The target is a bacterial stress-response A/B barrel domain-containing protein, with this sequence: MINHIVLLKCRADIAEQQLSNLFCSLHDLVEKIPGLQSCTSGSNCSPEGMNRGYSHAFYMHFCSEQSRDAYLTHPQHEQVKLLIADALEKTKDNLLVMDF

The starting binder is a nanobody, numbered sequentially rather than by an antibody scheme: QVQLVESVGGLVQPGDSLRLSCAASGPGSDPISYAWFRQVPGKEREFVSHIRNRDKTRYADSVEGRFTISRDSAKRTVYLQMNTLAPEDTAAYYCAASWTLTKDYYRPEKYESWGQGTLVTVSS

Computed backbone of the complex, before any changes:
Amino acid sequence: MINHIVLLKCRADIAEQQLSNLFCSLHDLVEKIPGLQSCTSGSNCSPEGMNRGYSHAFYMHFCSEQSRDAYLTHPQHEQVKLLIADALEKTKDNLLVMDF
Amino acid sequence: QVQLVESVGGLVQPGDSLRLSCAASGPGSDPISYAWFRQVPGKEREFVSHIRNRDKTRYADSVEGRFTISRDSAKRTVYLQMNTLAPEDTAAYYCAASWTLTKDYYRPEKYESWGQGTLVTVSS
Repeated sequence: MINHIVLLKCRADIAEQQLSNLFCSLHDLVEKIPGLQSCTSGSNCSPEGMNRGYSHAFYMHFCSEQSRDAYLTHPQHEQVKLLIADALEKTKDNLLVMDF
Repeated sequence: QVQLVESVGGLVQPGDSLRLSCAASGPGSDPISYAWFRQVPGKEREFVSHIRNRDKTRYADSVEGRFTISRDSAKRTVYLQMNTLAPEDTAAYYCAASWTLTKDYYRPEKYESWGQGTLVTVSS
């Protein structure tokens, strides 16, 4: 099982509807991508002030490394990557990924 | 964590209609899905209906065609319209919410937030 965690620095001027569409599209992948078991997402609500500019996150469970690898190049995931890119701040470190 | 508050239920007669609402409040992002469950004393919570992103809906066989789940995103509120009520619909009704989408939407343990429940009684 693979836990795929992604933190995003979403740009401050992003429209609320655009952001909603992005996360809806990420969740839609649960039905479309074999081996993707669940998707969780949300905005930062930590009061500690240690988010370092990362405003949002999503978290996916995969049944295997192989299903996670297939997801990374899946055509449906590639389409959502365009939505992610458009939502991000235009900075070098706008995305952080950790798998375990 | 988002808090859920159901509307007041009621005592109705067979064939009547009743609409329940469930308002979400609190910080953070909106849930990706909402569901209604119901429980008769001494039994486990039973799935009633589910609504998820893009307003895709699911219903238990026992209520399909009679009950309708809907939501108003601007008000952060989910509704259950219950038509053609029968005595077997008597139960405590619970609103639930989740920030995780899975295929197991009918399982109570997949929901992170729950209302306190509201009683609906159908009698003659």

All structures and binding effects here are computed predictions that experiments would have to confirm.

What does the swap R52->H in the nanobody's CDR2 do? Predicted binding is reduced. R52 forms salt bridges with D28 and E31 on a target helix, whereas the variant cannot be placed reliably. Histidine, shorter and mostly neutral, probably cannot replace these charge pairs.

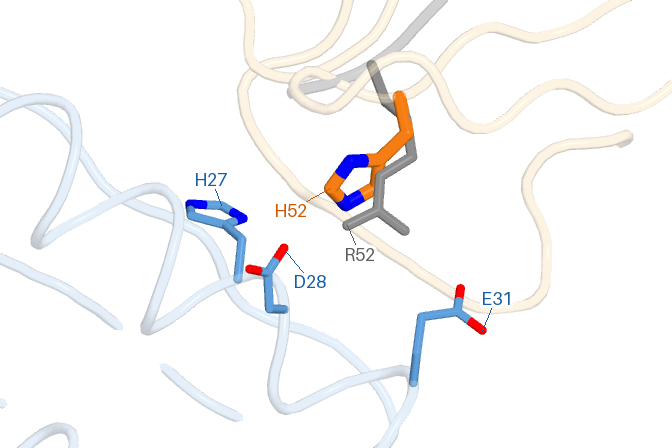
R52->H near target H27, D28 and E31, with the old side chain gray, the new one orange and target residues blue. Here and below, any dashes link polar atoms that lie close in one sampled model; the text counts only contacts that most of the models share.

How do S29->I in CDR1 and T100->R in CDR3 fare together? They are predicted to destabilize the complex greatly. S29 only grazes target S41, G42 and S43, while T100 rests against target T40 and hydrogen-bonds to it. The variant has no dependable binding mode, and either larger side chain could be responsible.

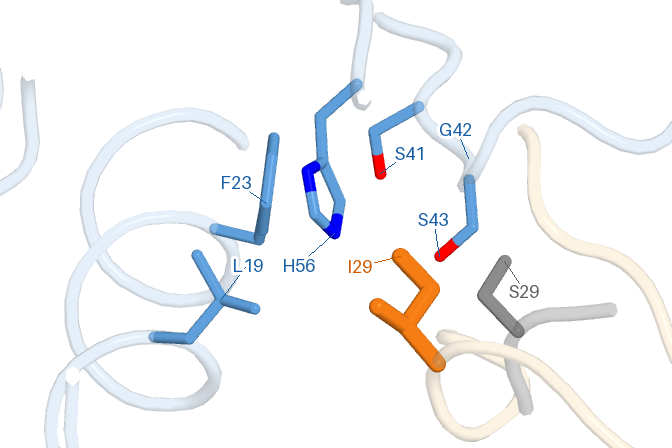
S29->I near target S41, G42 and S43.

What about R52->M? Predicted binding is reduced, and the pose is uncertain. Methionine is long and flexible but uncharged, which suggests that reach alone does not satisfy target D28 and E31.

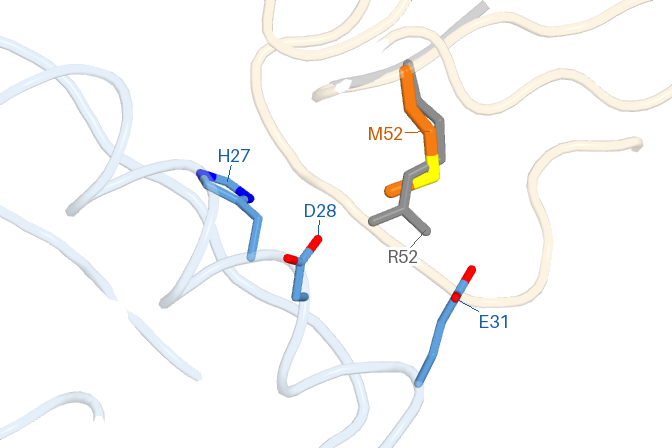
R52->M near target H27, D28 and E31.

What happens when N53->Y in CDR2 accompanies T100->R? Predicted binding is sharply reduced. N53 lies against target C24 and hydrogen-bonds to its backbone and to target D28, but the variant yields no trustworthy pose. T100->R recurs in a large loss, making it a suspect, though it is not isolated.

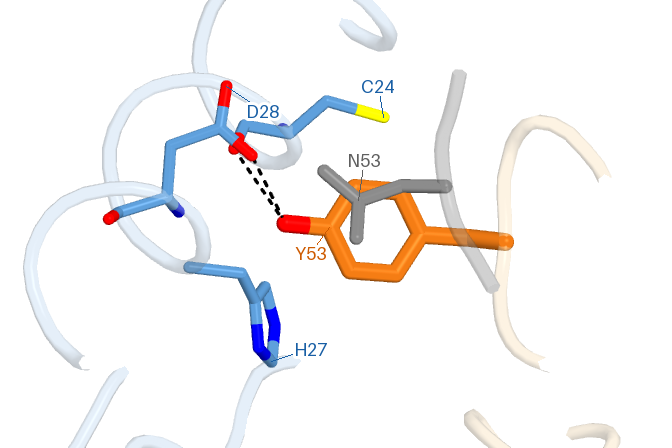
N53->Y near target C24, H27 and D28.

How does N53->R do alone? It is predicted to destabilize the complex. No reliable pose shows what replaces asparagine's hydrogen bonds, so the cause is unclear. A nearby acid, target D28, apparently does not guarantee that another positive charge will help.

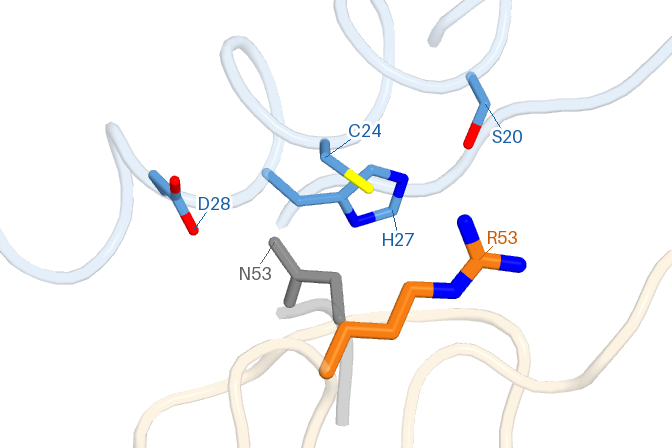
N53->R near target C24, H27 and D28.

Does G28->A in CDR1 matter? Predicted binding is essentially unchanged, and the parent sequence, meaning the best design so far, stays. The glycine merely brushes target S43 and the alanine makes no lasting contact, so little seems to be at stake.

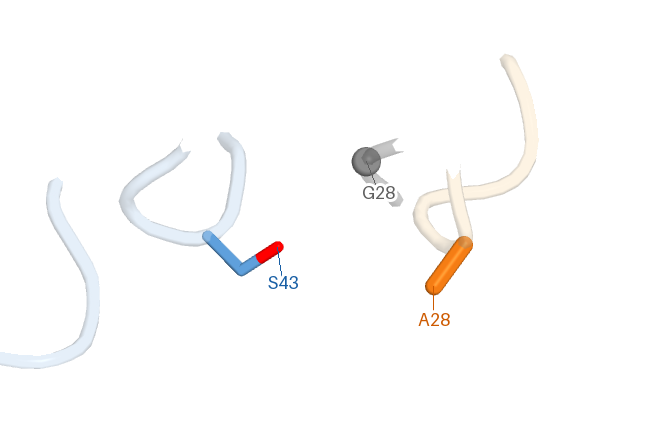
G28->A near target S43.

What follows from R54->W in CDR2 with T100->N? The pair is predicted to destabilize the complex severely, leaving its geometry uncertain. R54 hydrogen-bonds to target S25 and forms a salt bridge with target D28, which tryptophan cannot do. T100's fit against target T40 may suffer too.

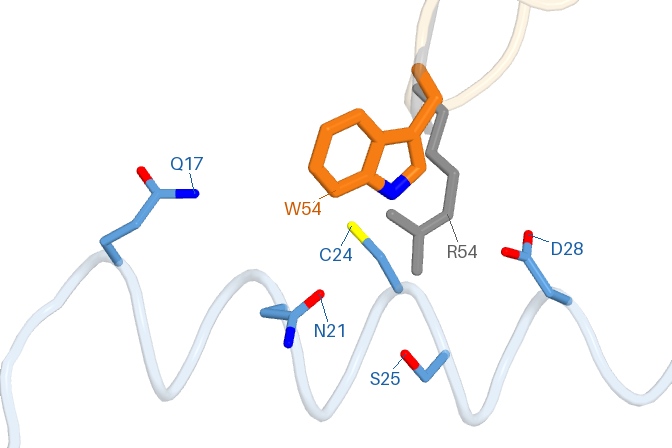
R54->W near target C24, S25 and D28.

What is the effect of K103->R in CDR3? Predicted binding is improved, and this variant becomes the parent sequence. Lysine scarcely reaches target V30, whereas arginine hydrogen-bonds to the backbone of target V30 and L36. The charge is the same, so the gain probably comes from arginine's longer reach and its broad guanidinium group, well suited to backbone carbonyls.

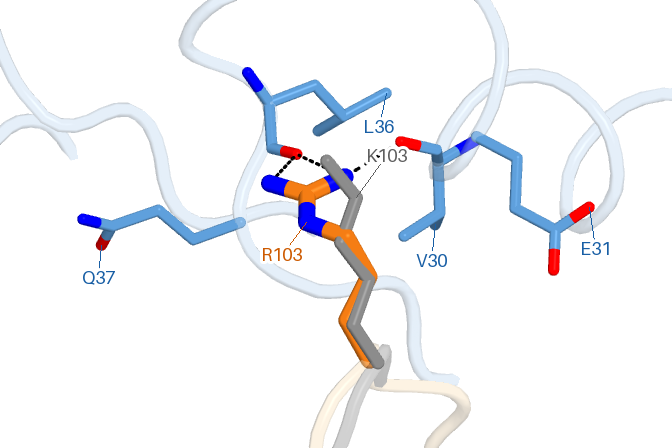
K103->R near target V30 and L36.

How does the new parent sequence take S29->G with N53->S? Predicted binding is about the same, and neither swap is kept. G29 loses a faint contact, while S53 still touches target C24 but lacks asparagine's hydrogen bonds. Those bonds appear dispensable here.

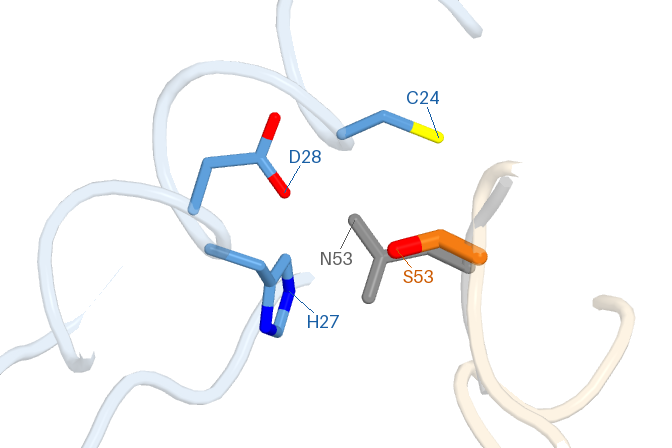
N53->S near target C24, H27 and D28.

What comes of I32->E in CDR1 with R52->N? Predicted binding is greatly reduced, with no credible pose. I32 normally leans on target H27. This step replaces that nonpolar side chain with an acid and removes R52's positive charge, both plausibly costly beside target D28 and E31.

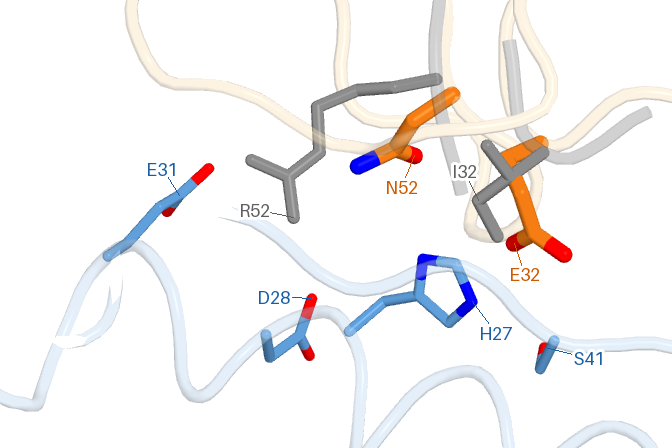
I32->E and R52->N near target H27, D28 and E31.

And if N53->Y is paired with L101->S in CDR3? This step is predicted to stabilize the complex, and both swaps are carried forward. Y53 stays against target C24 and trades asparagine's hydrogen bonds for one to target Q17. S101 keeps leucine's contact with target H27 and its backbone pairing with target C39, and adds a hydrogen bond to H27. Neither swap can be credited alone, but tyrosine can evidently be accommodated at 53.

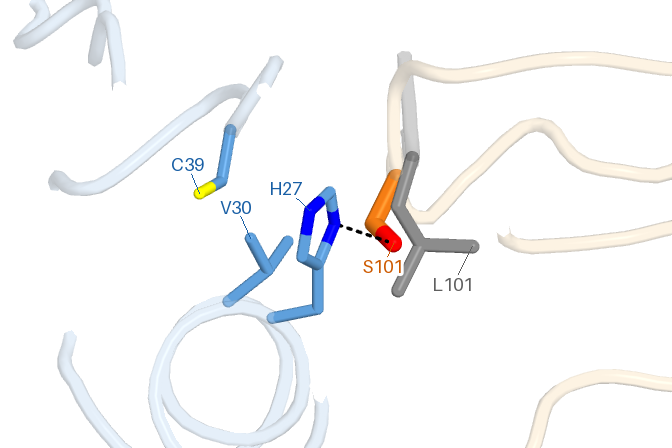
L101->S near target H27, V30 and C39.

What does R103->Y do? Predicted binding is heavily reduced. Arginine lies along target V30 and hydrogen-bonds to its backbone, while tyrosine hardly meets it. A rigid, neutral ring seems unable to reach the backbone as arginine does.

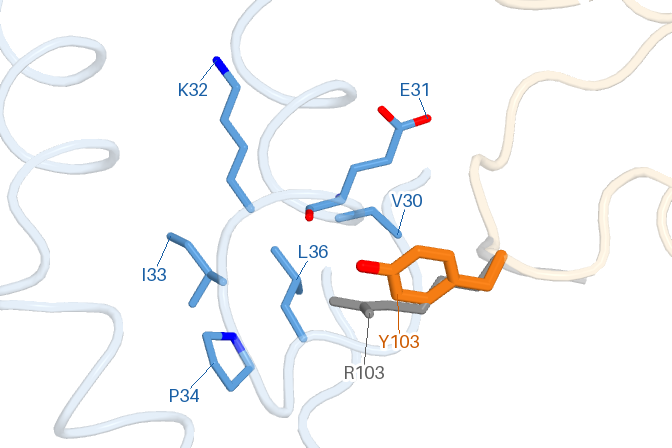
R103->Y near target V30, E31 and L36.

How about I32->T with R103->K? Predicted binding is effectively unchanged, so the parent sequence stands. T32 still contacts target H27, and K103 touches target V30 without the backbone hydrogen bond. Meanwhile the binder's Y53 gains contact with target H27 and hydrogen bonds to target D28, possibly offsetting that loss.

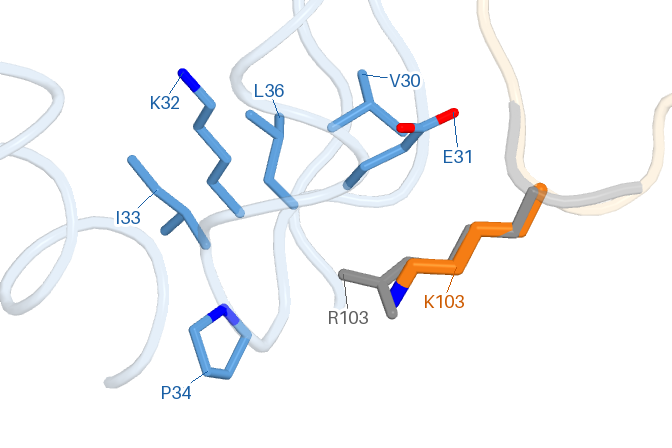
R103->K near target V30, E31 and L36.

What results from I32->P with S101->D? Together they are predicted to destabilize the complex. Both positions keep their contacts, but the binder's R52 loses its salt bridge to target E31, and its T100 and T102 fit less closely against target T40 and S38. Proline may distort CDR1, or aspartate may be unwelcome near the acidic helix.

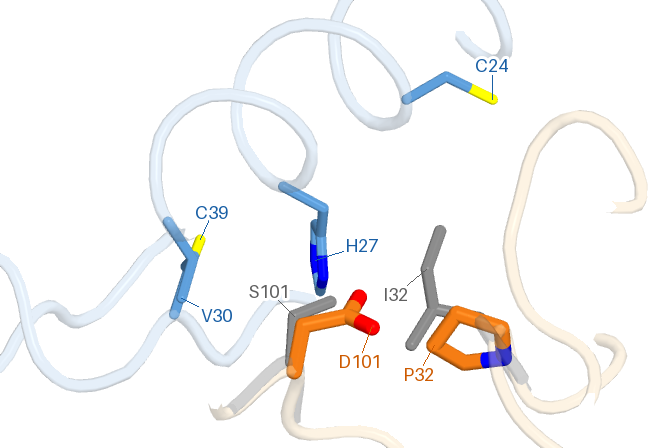
I32->P and S101->D near target H27, V30 and C39.

Where do D30->V in CDR1 and W99->N in CDR3 lead? Predicted binding is improved, and both join the parent sequence. Binder position 30 makes no stable contact before or after, and position 99 keeps its backbone hydrogen bond with target S41. The benefit may be indirect: the binder's S29 now hydrogen-bonds to target S43, and its Y53 engages target H27 and the D28 backbone.

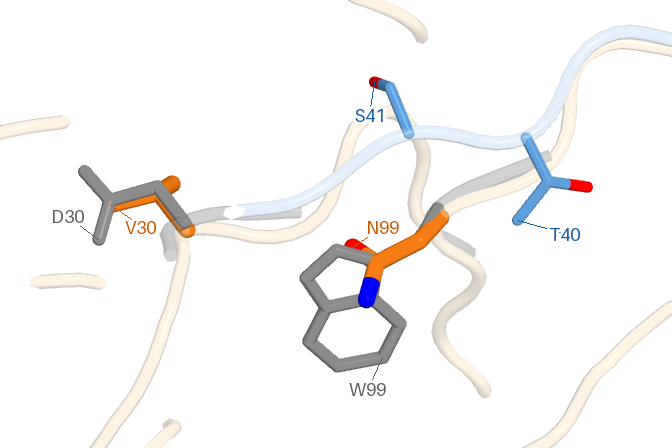
D30->V and W99->N, shown with target T40 and S41.

What about N99->R with K110->Y, both in CDR3? They are predicted to stabilize the complex and are carried forward. R99 makes the same backbone bond to target S41, and neither residue at 110 holds a contact with the target. The contacts do not explain this gain.

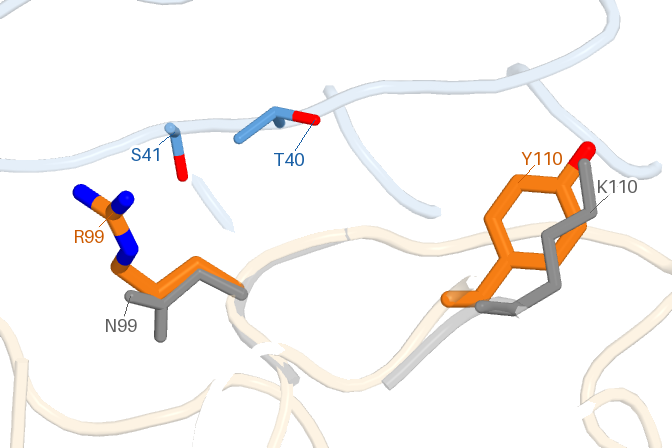
N99->R and K110->Y, shown with target T40 and S41.

How do T100->Q and S101->T perform? Predicted binding is reduced. Q100 touches target S38 instead of hydrogen-bonding to target T40. T101 keeps the bond to target H27 and backbone pairing with target C39, and adds contact with target V30, but loses serine's additional bond to the C39 backbone. The extra packing apparently does not repay the lost hydrogen bonds.

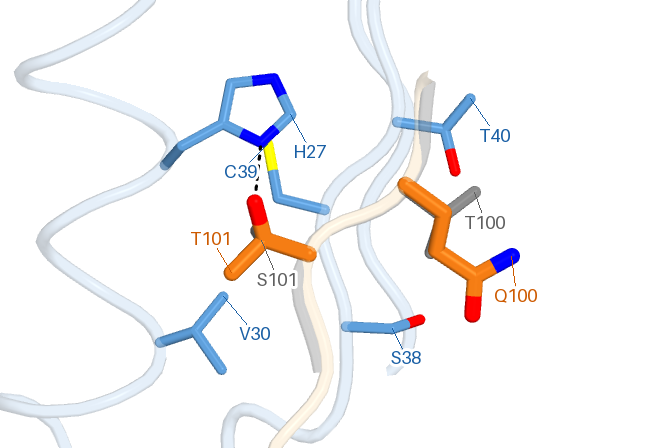
T100->Q and S101->T near target H27, S38, C39 and T40.

What happens with Y53->D and S101->H? The combination is predicted to destabilize the complex. D53 keeps contact with target C24 and hydrogen-bonds to target H27, but gives up tyrosine's packing and hydrogen bonds at target D28, whose charge may repel it. H101 reaches target E31 with a hydrogen bond, yet loses serine's bond to H27 and its additional one to the target C39 backbone.

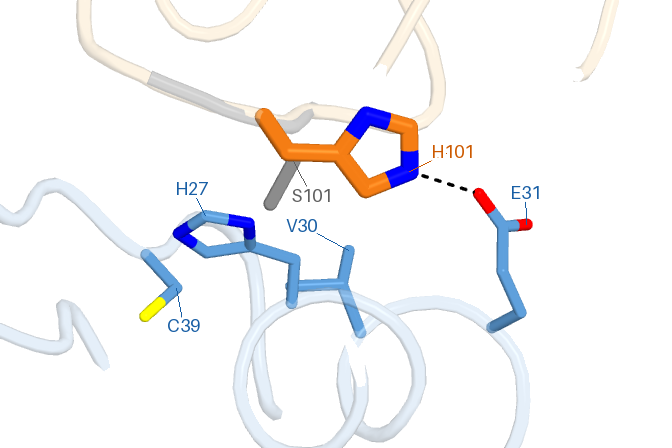
S101->H near target H27, V30, E31 and C39.

What do S29->Y and S101->L do together? Predicted binding is markedly reduced. S29 nestles against target G42 and hydrogen-bonds to target S43, whereas Y29 makes no sustained contact. L101 retains backbone pairing with target C39 and touches target H27 and V30, but its side chain cannot hydrogen-bond. Losing either hydroxyl contact could contribute.

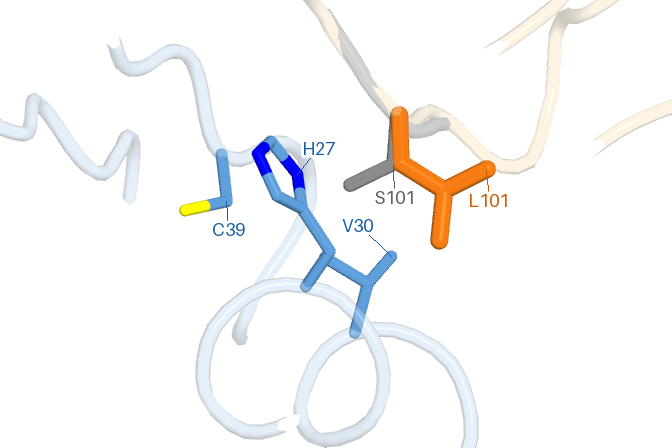
S101->L near target H27, V30 and C39.

The best design overall carries D30->V, N53->Y, W99->R, L101->S, K103->R and K110->Y. Its modelled interface is confident, and its predicted binding is greatly improved over the start. Its sequence is: QVQLVESVGGLVQPGDSLRLSCAASGPGSVPISYAWFRQVPGKEREFVSHIRYRDKTRYADSVEGRFTISRDSAKRTVYLQMNTLAPEDTAAYYCAASRTSTRDYYRPEYYESWGQGTLVTVSS

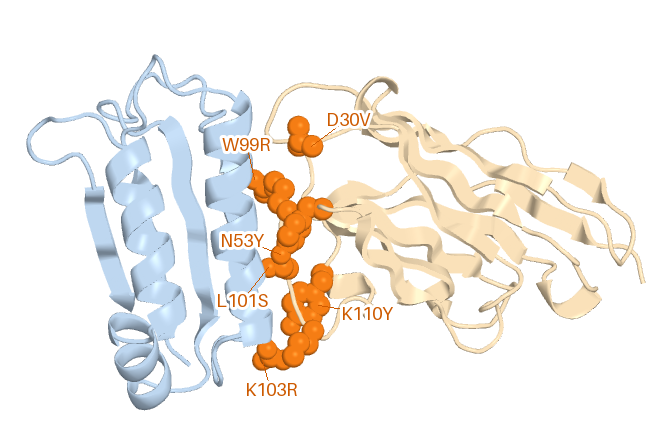
The final complex, with the target pale blue, the binder pale orange and side chains that differ from the start as orange spheres.

Against this target, the predictions favor positive charge in CDR2, where R52, R54 and K56 meet target D28 and E31. Beside them, Y53 covers target C24, H27 and D28, and the binder's I32 touches H27, though a variant with threonine there holds level.

In CDR3, positions 99 and 101 pair through their backbones with target S41 and C39, and the side chain at 99 can vary widely. Small hydroxyl side chains are favored along this strand: T100 for target T40, S101 for target H27 and C39, and CDR1's S29 for target S43, although these preferences come from paired swaps. Arginine is favored at 103, where it reaches the backbone of target V30 and L36.

The clearest things to avoid, by these predictions, are replacing R52, placing arginine at 53 and placing tyrosine at 103. Paired swaps also caution against acids facing the acidic helix, losing R54, and larger side chains at 29, 100 or 101.